# Side-chain swaps in a nanobody designed against acylphosphatase

The target is an acylphosphatase from Planctomycetota.

Target sequence: MADTAKKIIYKGRVQGVGFRYTASRIADRYELKGYVKNLPDGSVEIFAQGHPDDIQDFIADLQETFAAHIRDREMHKQEPSGRYQGFGIAF

Starting nanobody sequence, numbered sequentially along the chain: QLQLVESGGGLVQAGGSMRLSCAASRNTAAFEMGWHRQAPGKQRELVAKILLGNADYADSVKGRFTISRDNTKNTVYLQMNSLKVEDTAVYYCAAYDDLTSETYWGQGTQVTVSS

Structure prediction before any mutation:
């Protein structure tokens, strides 16, 4: 199946808790491309690109790790981008 | 593929309680999960849904039914209290996949509430 891409916004106590570092490690394990970054309003934005099953597993692992911190999420369909060769923390 | 198997249905007297379980074949933490029901001669209707611990309920069951999930067991529950004859239906577990817009359904479990 061709790669898909999603933008995910996590809300809650998600900054300053190791969220971005953990997200990047999980994303590497599933060979996802994209980024994770803090937003000025206190939320965290993730762009994840890869096989849909891998994105689903990434989401599950991240949400389980930070279950006590995440209050809400928004998910937006995105077009895949050729600009990302790996997954990194963006600023 | 995600497979869902409901259990816990059966016969119960009005005013009684029953707990339904929905076992998933894989981790469902990334999914919104829900319960629907279909009474004889009626359309299937949403009963309850849960995402990230946030639950939403149909008006007809608010205060009587509770949806919950245990991710360590890949299981979703529906606790049904103060059951009424009109709660008689086949209850279906659902998983909503935001990535593909697909809905996965279980086979259903019968709940019959007798007076």
């Amino acid at each position: 199946m061709a790669d898909t891409a999603k933008k995910i916004i996590y809300k809650g106590r998600v900054q300053g808790v190791g969220f971005r570092y953990t997200a990047s490690r999980i994303a590497d394990r599933y060979e996802l491309k994209g980024y994770v970054k803090n937003l000025p309003d206190g939320s965290v934005e993730i762009f994840a690109q890869g096989h849909p099953d891998d994105i689903q597993d990434f989401i599950a692992d991240l949400q389980e790790t930070f279950a006590a911190h995440i209050r809400d999420r928004e998910m937006h369909k995105q077009e895949p981008s050729g600009r990302y060769q790996g997954f990194g923390i963006a600023f | 593929q995600l497979q869902l198997v409901e259990s816990g249905g059966g016969l119960v007297q009005a005013g009684g309680s029953m707990r339904l379980s929905c076992a998933a074949s894989r981790n469902t933490a990334a999914f919104e999960m829900g319960w629907h029901r279909q009474a004889p001669g009626k359309q299937r209707e949403l009963v309850a849904k849960i995402l990230l611990g946030n639950a939403d309920y149909a008006d007809s069951v608010k205060g009587r039914f509770t949806i919950s999930r245990d991710n360590t067991k890949n299981t979703v529950y529906l606790q049904m209290n103060s059951l009424k004859v009109e709660d008689t239906a086949v209850y279906y577990c659902a998983a909503y996949d935001d990535l593909t817009s697909e809905t996965y359904w279980g086979q259903g479990t019968q709940v019959t509430v007798s007076s």

All structures and outcomes described here are computed predictions, and none has been confirmed by experiment.

## 1. Ala30 to Trp and Leu52 to Arg

When Ala30 to Trp in CDR1 and Leu52 to Arg in CDR2 are modeled together, the complex is destabilized relative to the starting design. Originally, Ala30 rests against target Gln56, Ile59 and Ala60 and forms a backbone hydrogen bond to Arg73, while the binder's Leu52 lies against target Gln63, Ile70, Asp72 and Arg73. The variant cannot be placed reliably, and neither swap can be blamed alone.

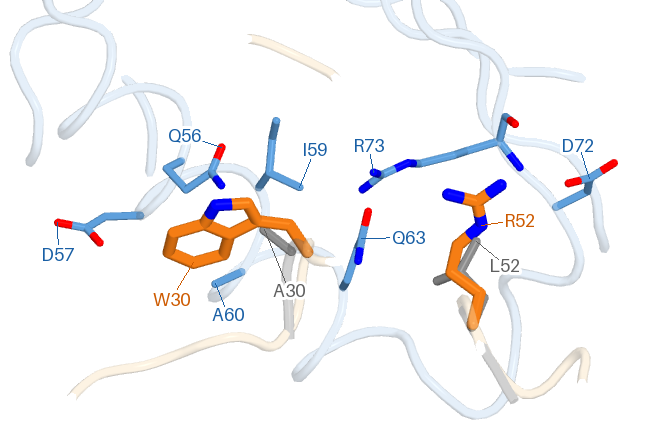
Ala30 to Trp and Leu52 to Arg overlaid on the earlier pose, with old side chains gray, new ones orange and target residues, including Gln56, Gln63 and Arg73, blue. Only one of the repeated predictions is pictured each time, with dashes for its possible hydrogen bonds; the description keeps to bonds found in a majority of the models.

## 2. Asn27 to Tyr

Should Asn27 in CDR1 be changed to Tyr, recognition of the target is predicted to deteriorate. Asn27 hydrogen-bonds to target Glu64, whereas Tyr yields no dependable binding geometry. An aromatic ring may be a poor partner for this acidic spot.

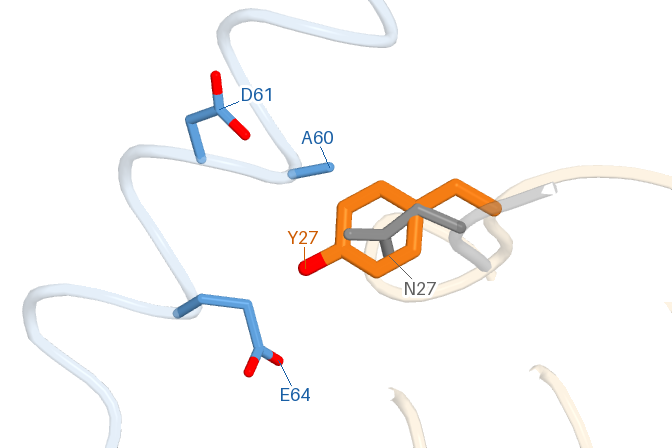
Asn27 to Tyr beside target Ala60, Asp61 and Glu64.

## 3. Asn27 to Arg

Introducing Asn27 to Arg raises the binder's predicted affinity. The hydrogen bond to target Glu64 gives way to salt bridges with Asp57, Asp61 and Glu64 and packing against Ala60, all on one target helix. A long, positive side chain appears to suit this acidic face, even though binder Ala30 loses contact with target Gln56. Arg27 is carried forward.

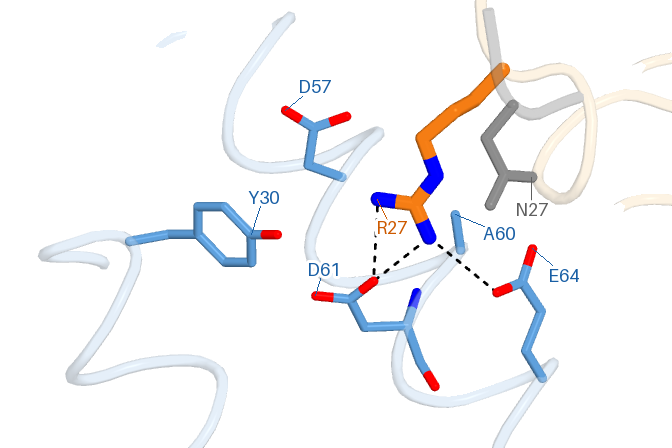
Asn27 to Arg beside target Asp57, Asp61 and Glu64.

## 4. Asp98 to Ser

Asp98 to Ser in CDR3 is expected to make the binder less potent than the best design so far. Asp98 forms a salt bridge with target Arg73 and a backbone hydrogen bond to target Lys6. Ser only grazes these residues and target Met75, so the missing negative charge probably matters.

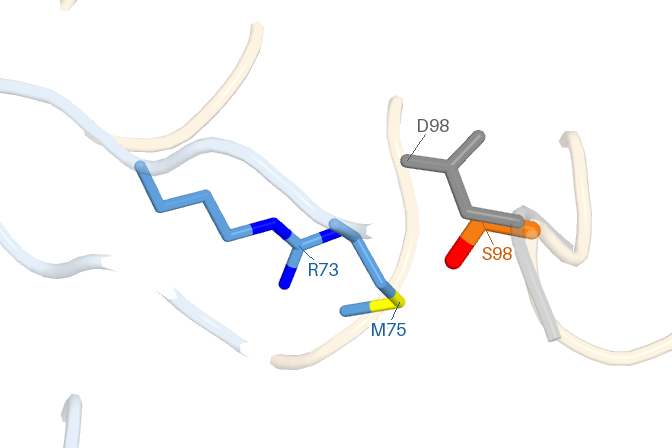
Asp98 to Ser with target Arg73 and Met75.

## 5. Arg27 to His

When Arg27 to His is modeled, the complex is strongly destabilized. Arg27 pairs with target Asp57, Asp61 and Glu64, while the variant has no trustworthy placement. His is shorter and mostly uncharged at neutral pH, so it presumably cannot replace those salt bridges.

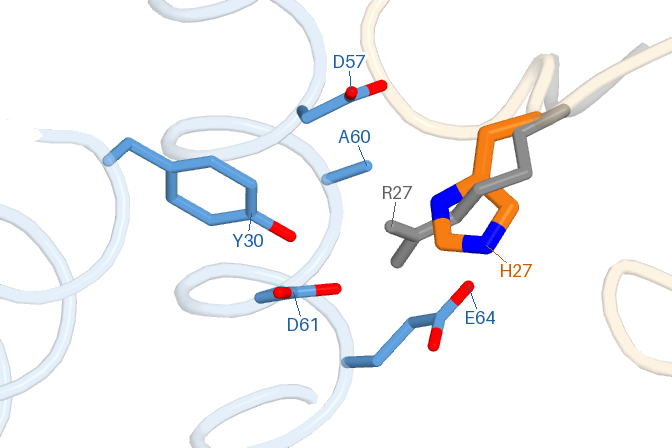
Arg27 to His near target Asp57, Asp61 and Glu64.

## 6. Asn54 to Tyr

Should Asn54 in CDR2 become Tyr, recognition is expected to weaken. Asn54 hydrogen-bonds to the backbone of Arg71, on a target strand. Tyr merely leans on that residue, which suggests that packing does not make up for the lost bond.

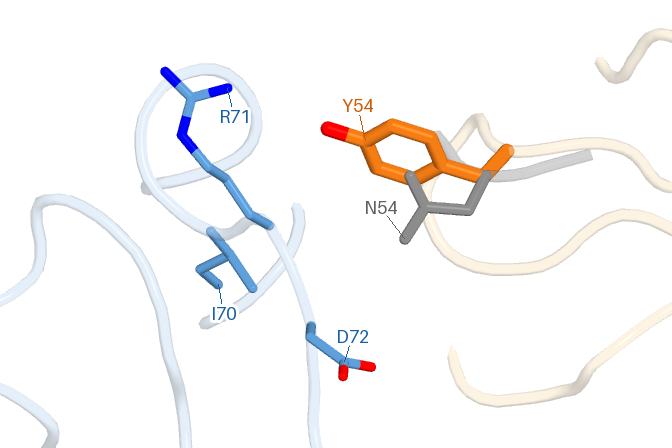
Asn54 to Tyr with target Ile70, Arg71 and Asp72.

## 7. Leu52 to His

Introducing Leu52 to His sharply lowers predicted affinity. Leu52 nestles against target Gln63, Ile70, Asp72 and Arg73, and no reliable complex emerges with His. Although most of these neighbors are polar, their carbon atoms may offer a surface better matched to an aliphatic side chain.

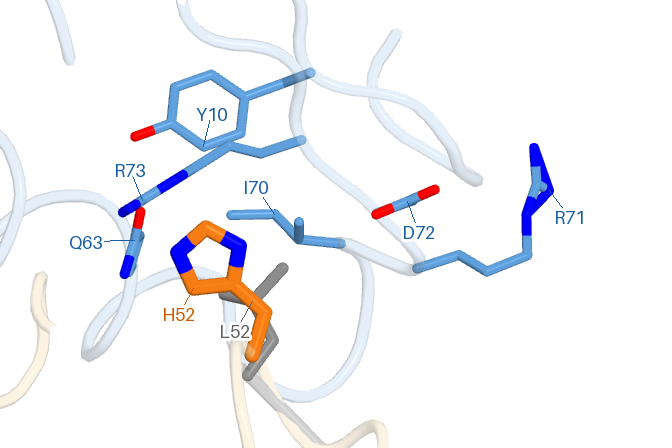
Leu52 to His overlaid on the earlier pose, with target Gln63, Ile70, Asp72 and Arg73.

## 8. Leu52 to Trp and Asp98 to Gly

Together, Leu52 to Trp and Asp98 to Gly are predicted to render the binder far less potent. The variant's contacts are uncertain. Trp may crowd the site of binder Leu52 beside target Gln63 and Ile70, and Gly cannot keep the salt bridge to target Arg73, but their effects are not separable here.

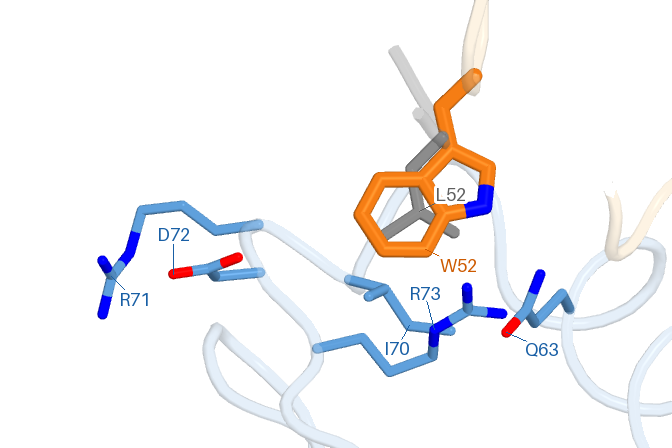
Leu52 to Trp with target Gln63, Ile70, Asp72 and Arg73.

## 9. Arg27 to Asn and Asp98 to Asn

When Arg27 to Asn and Asp98 to Asn are modeled together, the complex is greatly destabilized. Neutral amides replace the charges that paired with the target's acidic helix and its Arg73, and no convincing arrangement is found. Asn27 has already proved inferior to Arg, but the share due to binder Asn98 is unknown.

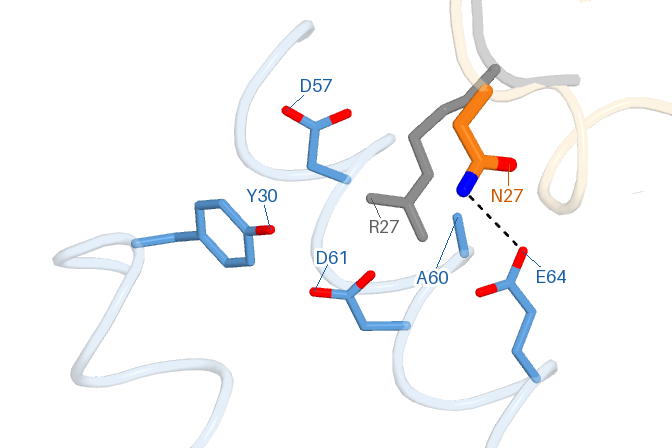
Arg27 to Asn near target Asp57, Asp61 and Glu64.

## 10. Leu51 to Tyr

Should Leu51 in CDR2 be swapped to Tyr, predicted recognition deteriorates severely. Leu51 sits against target Arg73, whereas the variant cannot be positioned with confidence. The larger ring may not fit, although no contacts are available to confirm this.

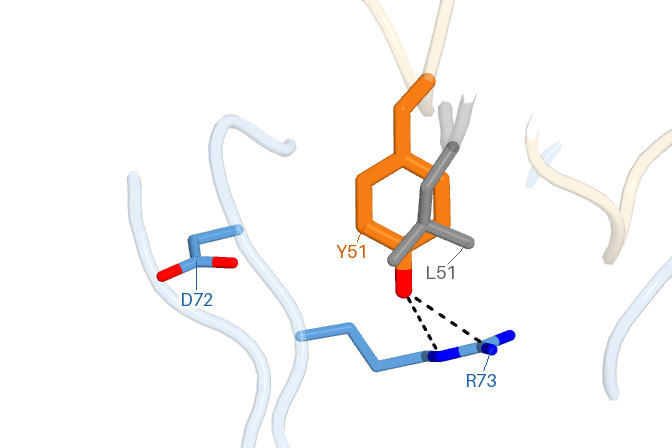
Leu51 to Tyr beside target Asp72 and Arg73.

## 11. Arg27 to Val

Introducing Arg27 to Val greatly reduces computed affinity. The variant's orientation on the target is unresolved. Short and nonpolar, Val offers neither the reach nor the charge with which Arg engages target Asp57, Asp61 and Glu64, a likely cause of the loss.

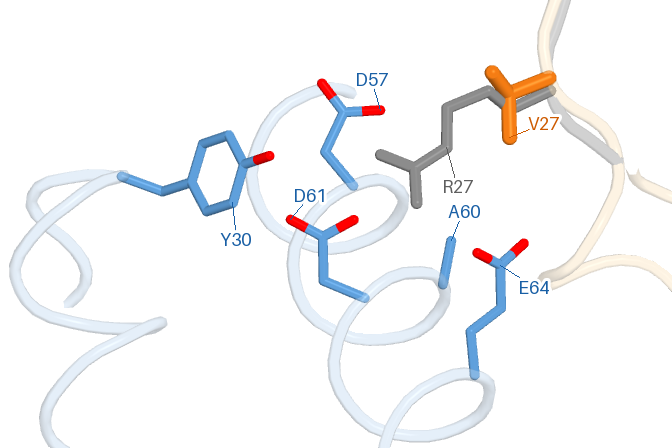
Arg27 to Val with target Asp57, Ala60, Asp61 and Glu64.

## 12. Phe31 to Gln

Phe31 to Gln in CDR1 is expected to leave the binder less potent. Phe31 presses on target Gln56, which the new side chain only brushes. Binder Asp97 also loses its hydrogen bond to that residue, and binder Leu99 parts from target Ile55 and Gln56. The ring may therefore help hold CDR3 in place.

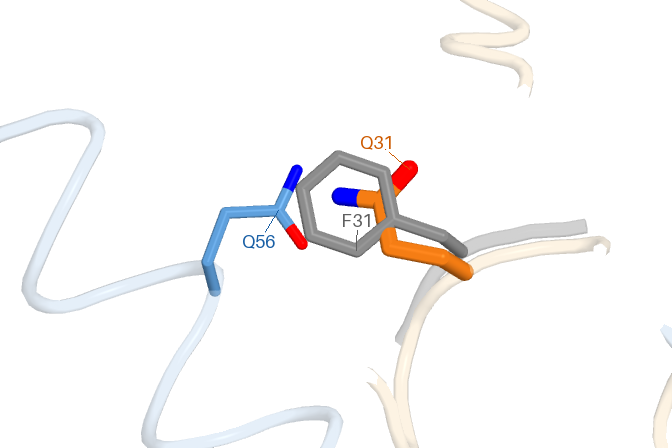
Phe31 to Gln beside target Gln56.

## 13. Ala30 to Gly and Thr100 to Ile

When Ala30 to Gly in CDR1 and Thr100 to Ile in CDR3 are modeled together, the complex is stabilized. Gly30 gives up packing against target Ile59, keeps the backbone hydrogen bond to target Arg73 and adds one to target Gln56, which loses its bond with binder Asp97. Where binder Thr100 has no consistent partner, Ile makes a nonpolar contact with target Pro52. Either swap could underlie the gain, and both are carried forward.

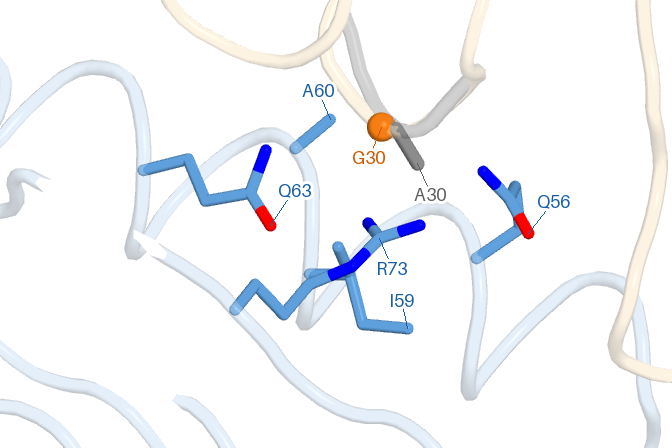
Ala30 to Gly with target Gln56, Ile59 and Arg73.

## 14. Arg27 to Gln

Should Arg27 be changed to Gln, recognition is predicted to decline. In the best design so far, Arg27 forms salt bridges with target Asp61 and Glu64. Gln still touches target Ala60 and hydrogen-bonds to target Asp57, but the salt bridge from binder Arg26 to target Asp53 disappears. Neutral hydrogen bonding seems an incomplete substitute for charge.

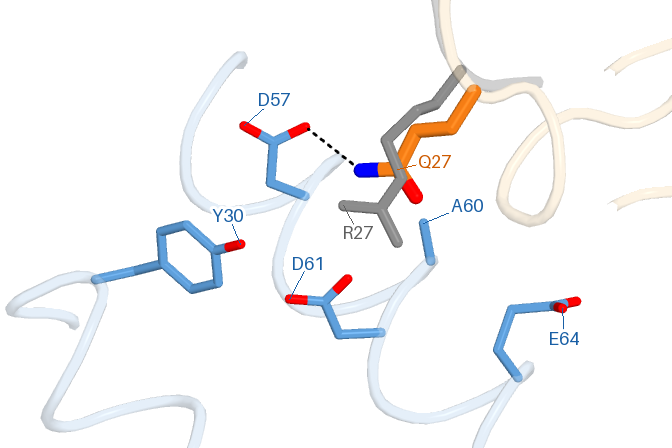
Arg27 to Gln near target Asp57, Ala60, Asp61 and Glu64.

## 15. Asn54 to Met

Introducing Asn54 to Met lowers predicted affinity by a wide margin. The hydrogen bond to the backbone of target Arg71 is lost, and Met scarcely reaches that residue. As with Tyr at this position, the result points to a need for the small polar amide.

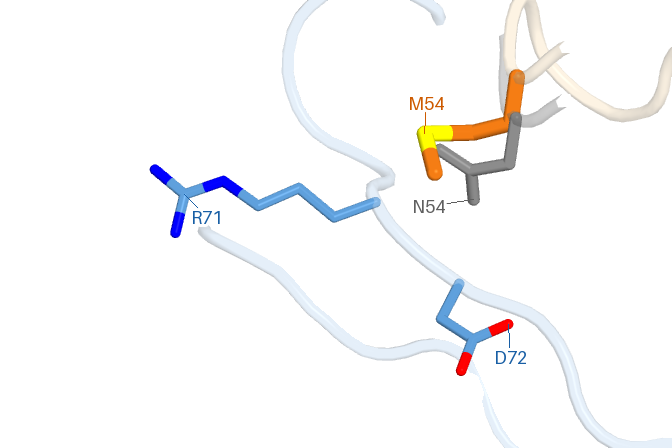
Asn54 to Met beside target Arg71 and Asp72.

## 16. Gly30 to Tyr

Gly30 to Tyr is expected to leave the binder about as potent as the best design so far. Tyr retains the backbone hydrogen bond to target Arg73 and trades the one to target Gln56 for packing against target Gln56, Ile59 and Met75. Binder Arg26, Asn71 and Leu99 gain contacts with target Gln56, Glu64 and His76, respectively. However, binder Asp98 loses its bond to target Lys6, and binder Leu99 leaves target Ile55 and Gln56. These changes apparently cancel, and the binder keeps Gly30.

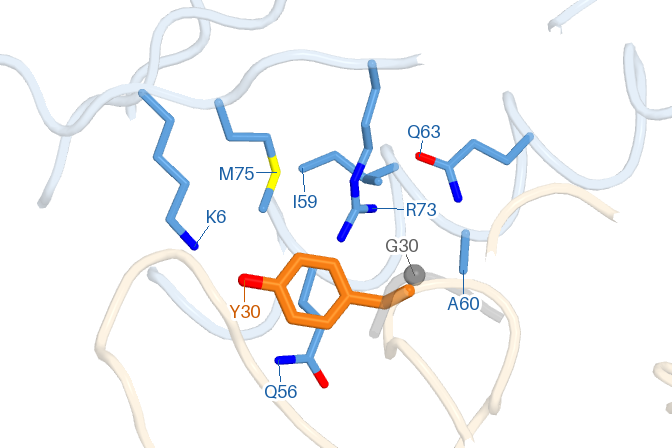
Gly30 to Tyr with target Gln56, Ile59, Arg73 and Met75.

## 17. Leu99 to Val

When Leu99 to Val in CDR3 is modeled, the complex becomes more stable. Both side chains contact target Ile55 and Gln56, but Val exchanges target Lys6, Ile59 and Met75 for Pro52. Binder Asp97 regains its hydrogen bond to target Gln56 as binder Gly30 loses its own, and binder Asp98 now touches target Met75. The shorter side chain may let CDR3 settle more closely. Val99 is carried forward.

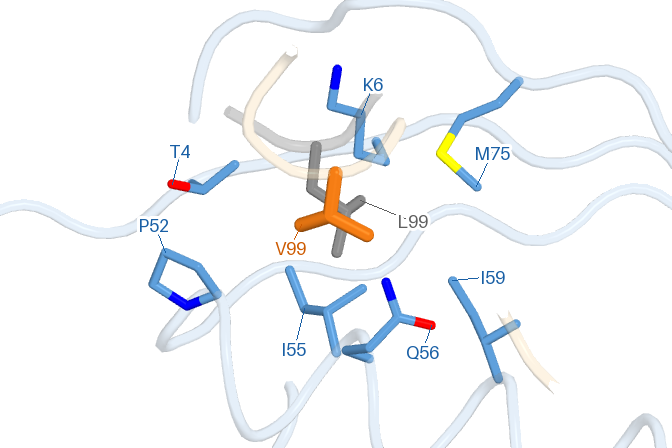
Leu99 to Val with target Pro52, Ile55, Gln56 and Met75.

## 18. Leu52 to Tyr

Should Leu52 become Tyr, recognition is predicted to deteriorate sharply. Tyr keeps the contacts with target Gln63, Ile70, Asp72 and Arg73 and adds Arg71. Binder Arg27 gains a salt bridge to target Asp57 and packing against target Glu64, while binder Ala29 trades its backbone hydrogen bond to target Gln63 for packing. That lost bond may contribute, but the contacts do not explain so large a drop.

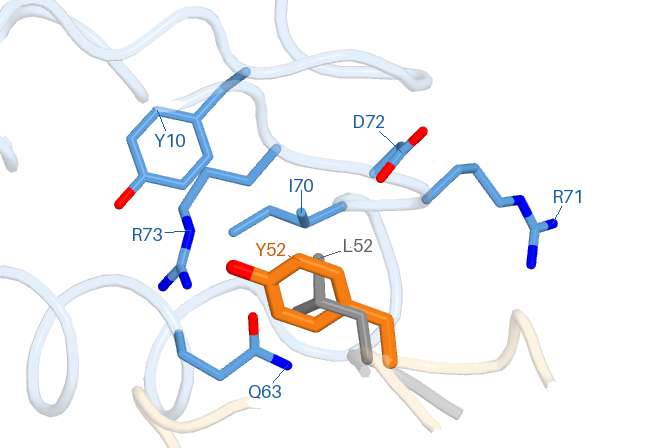
Leu52 to Tyr with target Gln63, Ile70, Arg71, Asp72 and Arg73.

## The best design and what the target favors

The best design overall combines Asn27 to Arg, Ala30 to Gly, Leu99 to Val and Thr100 to Ile. It is predicted to bind far better than the starting nanobody, with moderate confidence in the modeled interface.

Final sequence: QLQLVESGGGLVQAGGSMRLSCAASRRTAGFEMGWHRQAPGKQRELVAKILLGNADYADSVKGRFTISRDNTKNTVYLQMNSLKVEDTAVYYCAAYDDVISETYWGQGTQVTVSS

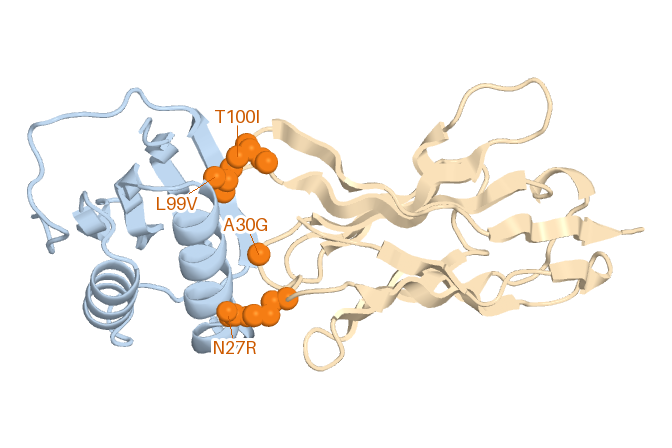
The whole final complex, with the target pale blue, the binder pale orange and side chains that differ from the start as orange spheres.

The predictions favor complementary charges at two sites: binder Arg27 against target Asp61 and Glu64, and binder Asp98 against target Arg73. Binder Arg26 adds a salt bridge to target Asp57, although its importance is untested. In the binder's CDR2, they favor aliphatic Leu at positions 51 and 52, with Asn54 bonding to the backbone of target Arg71.

Around target Pro52, Ile55 and Gln56, the preferred binder side chains are nonpolar: Phe31, a compact Val99 and possibly Ile100, which is tested only alongside Gly30. Binder position 30 accepts Gly or Tyr, both of which preserve the backbone bond to target Arg73.

The predictions argue against neutralizing binder positions 27 or 98, placing rings at 51 or 52, trading the amide at 54 for a larger, less polar group, or replacing the ring at 31 with Gln.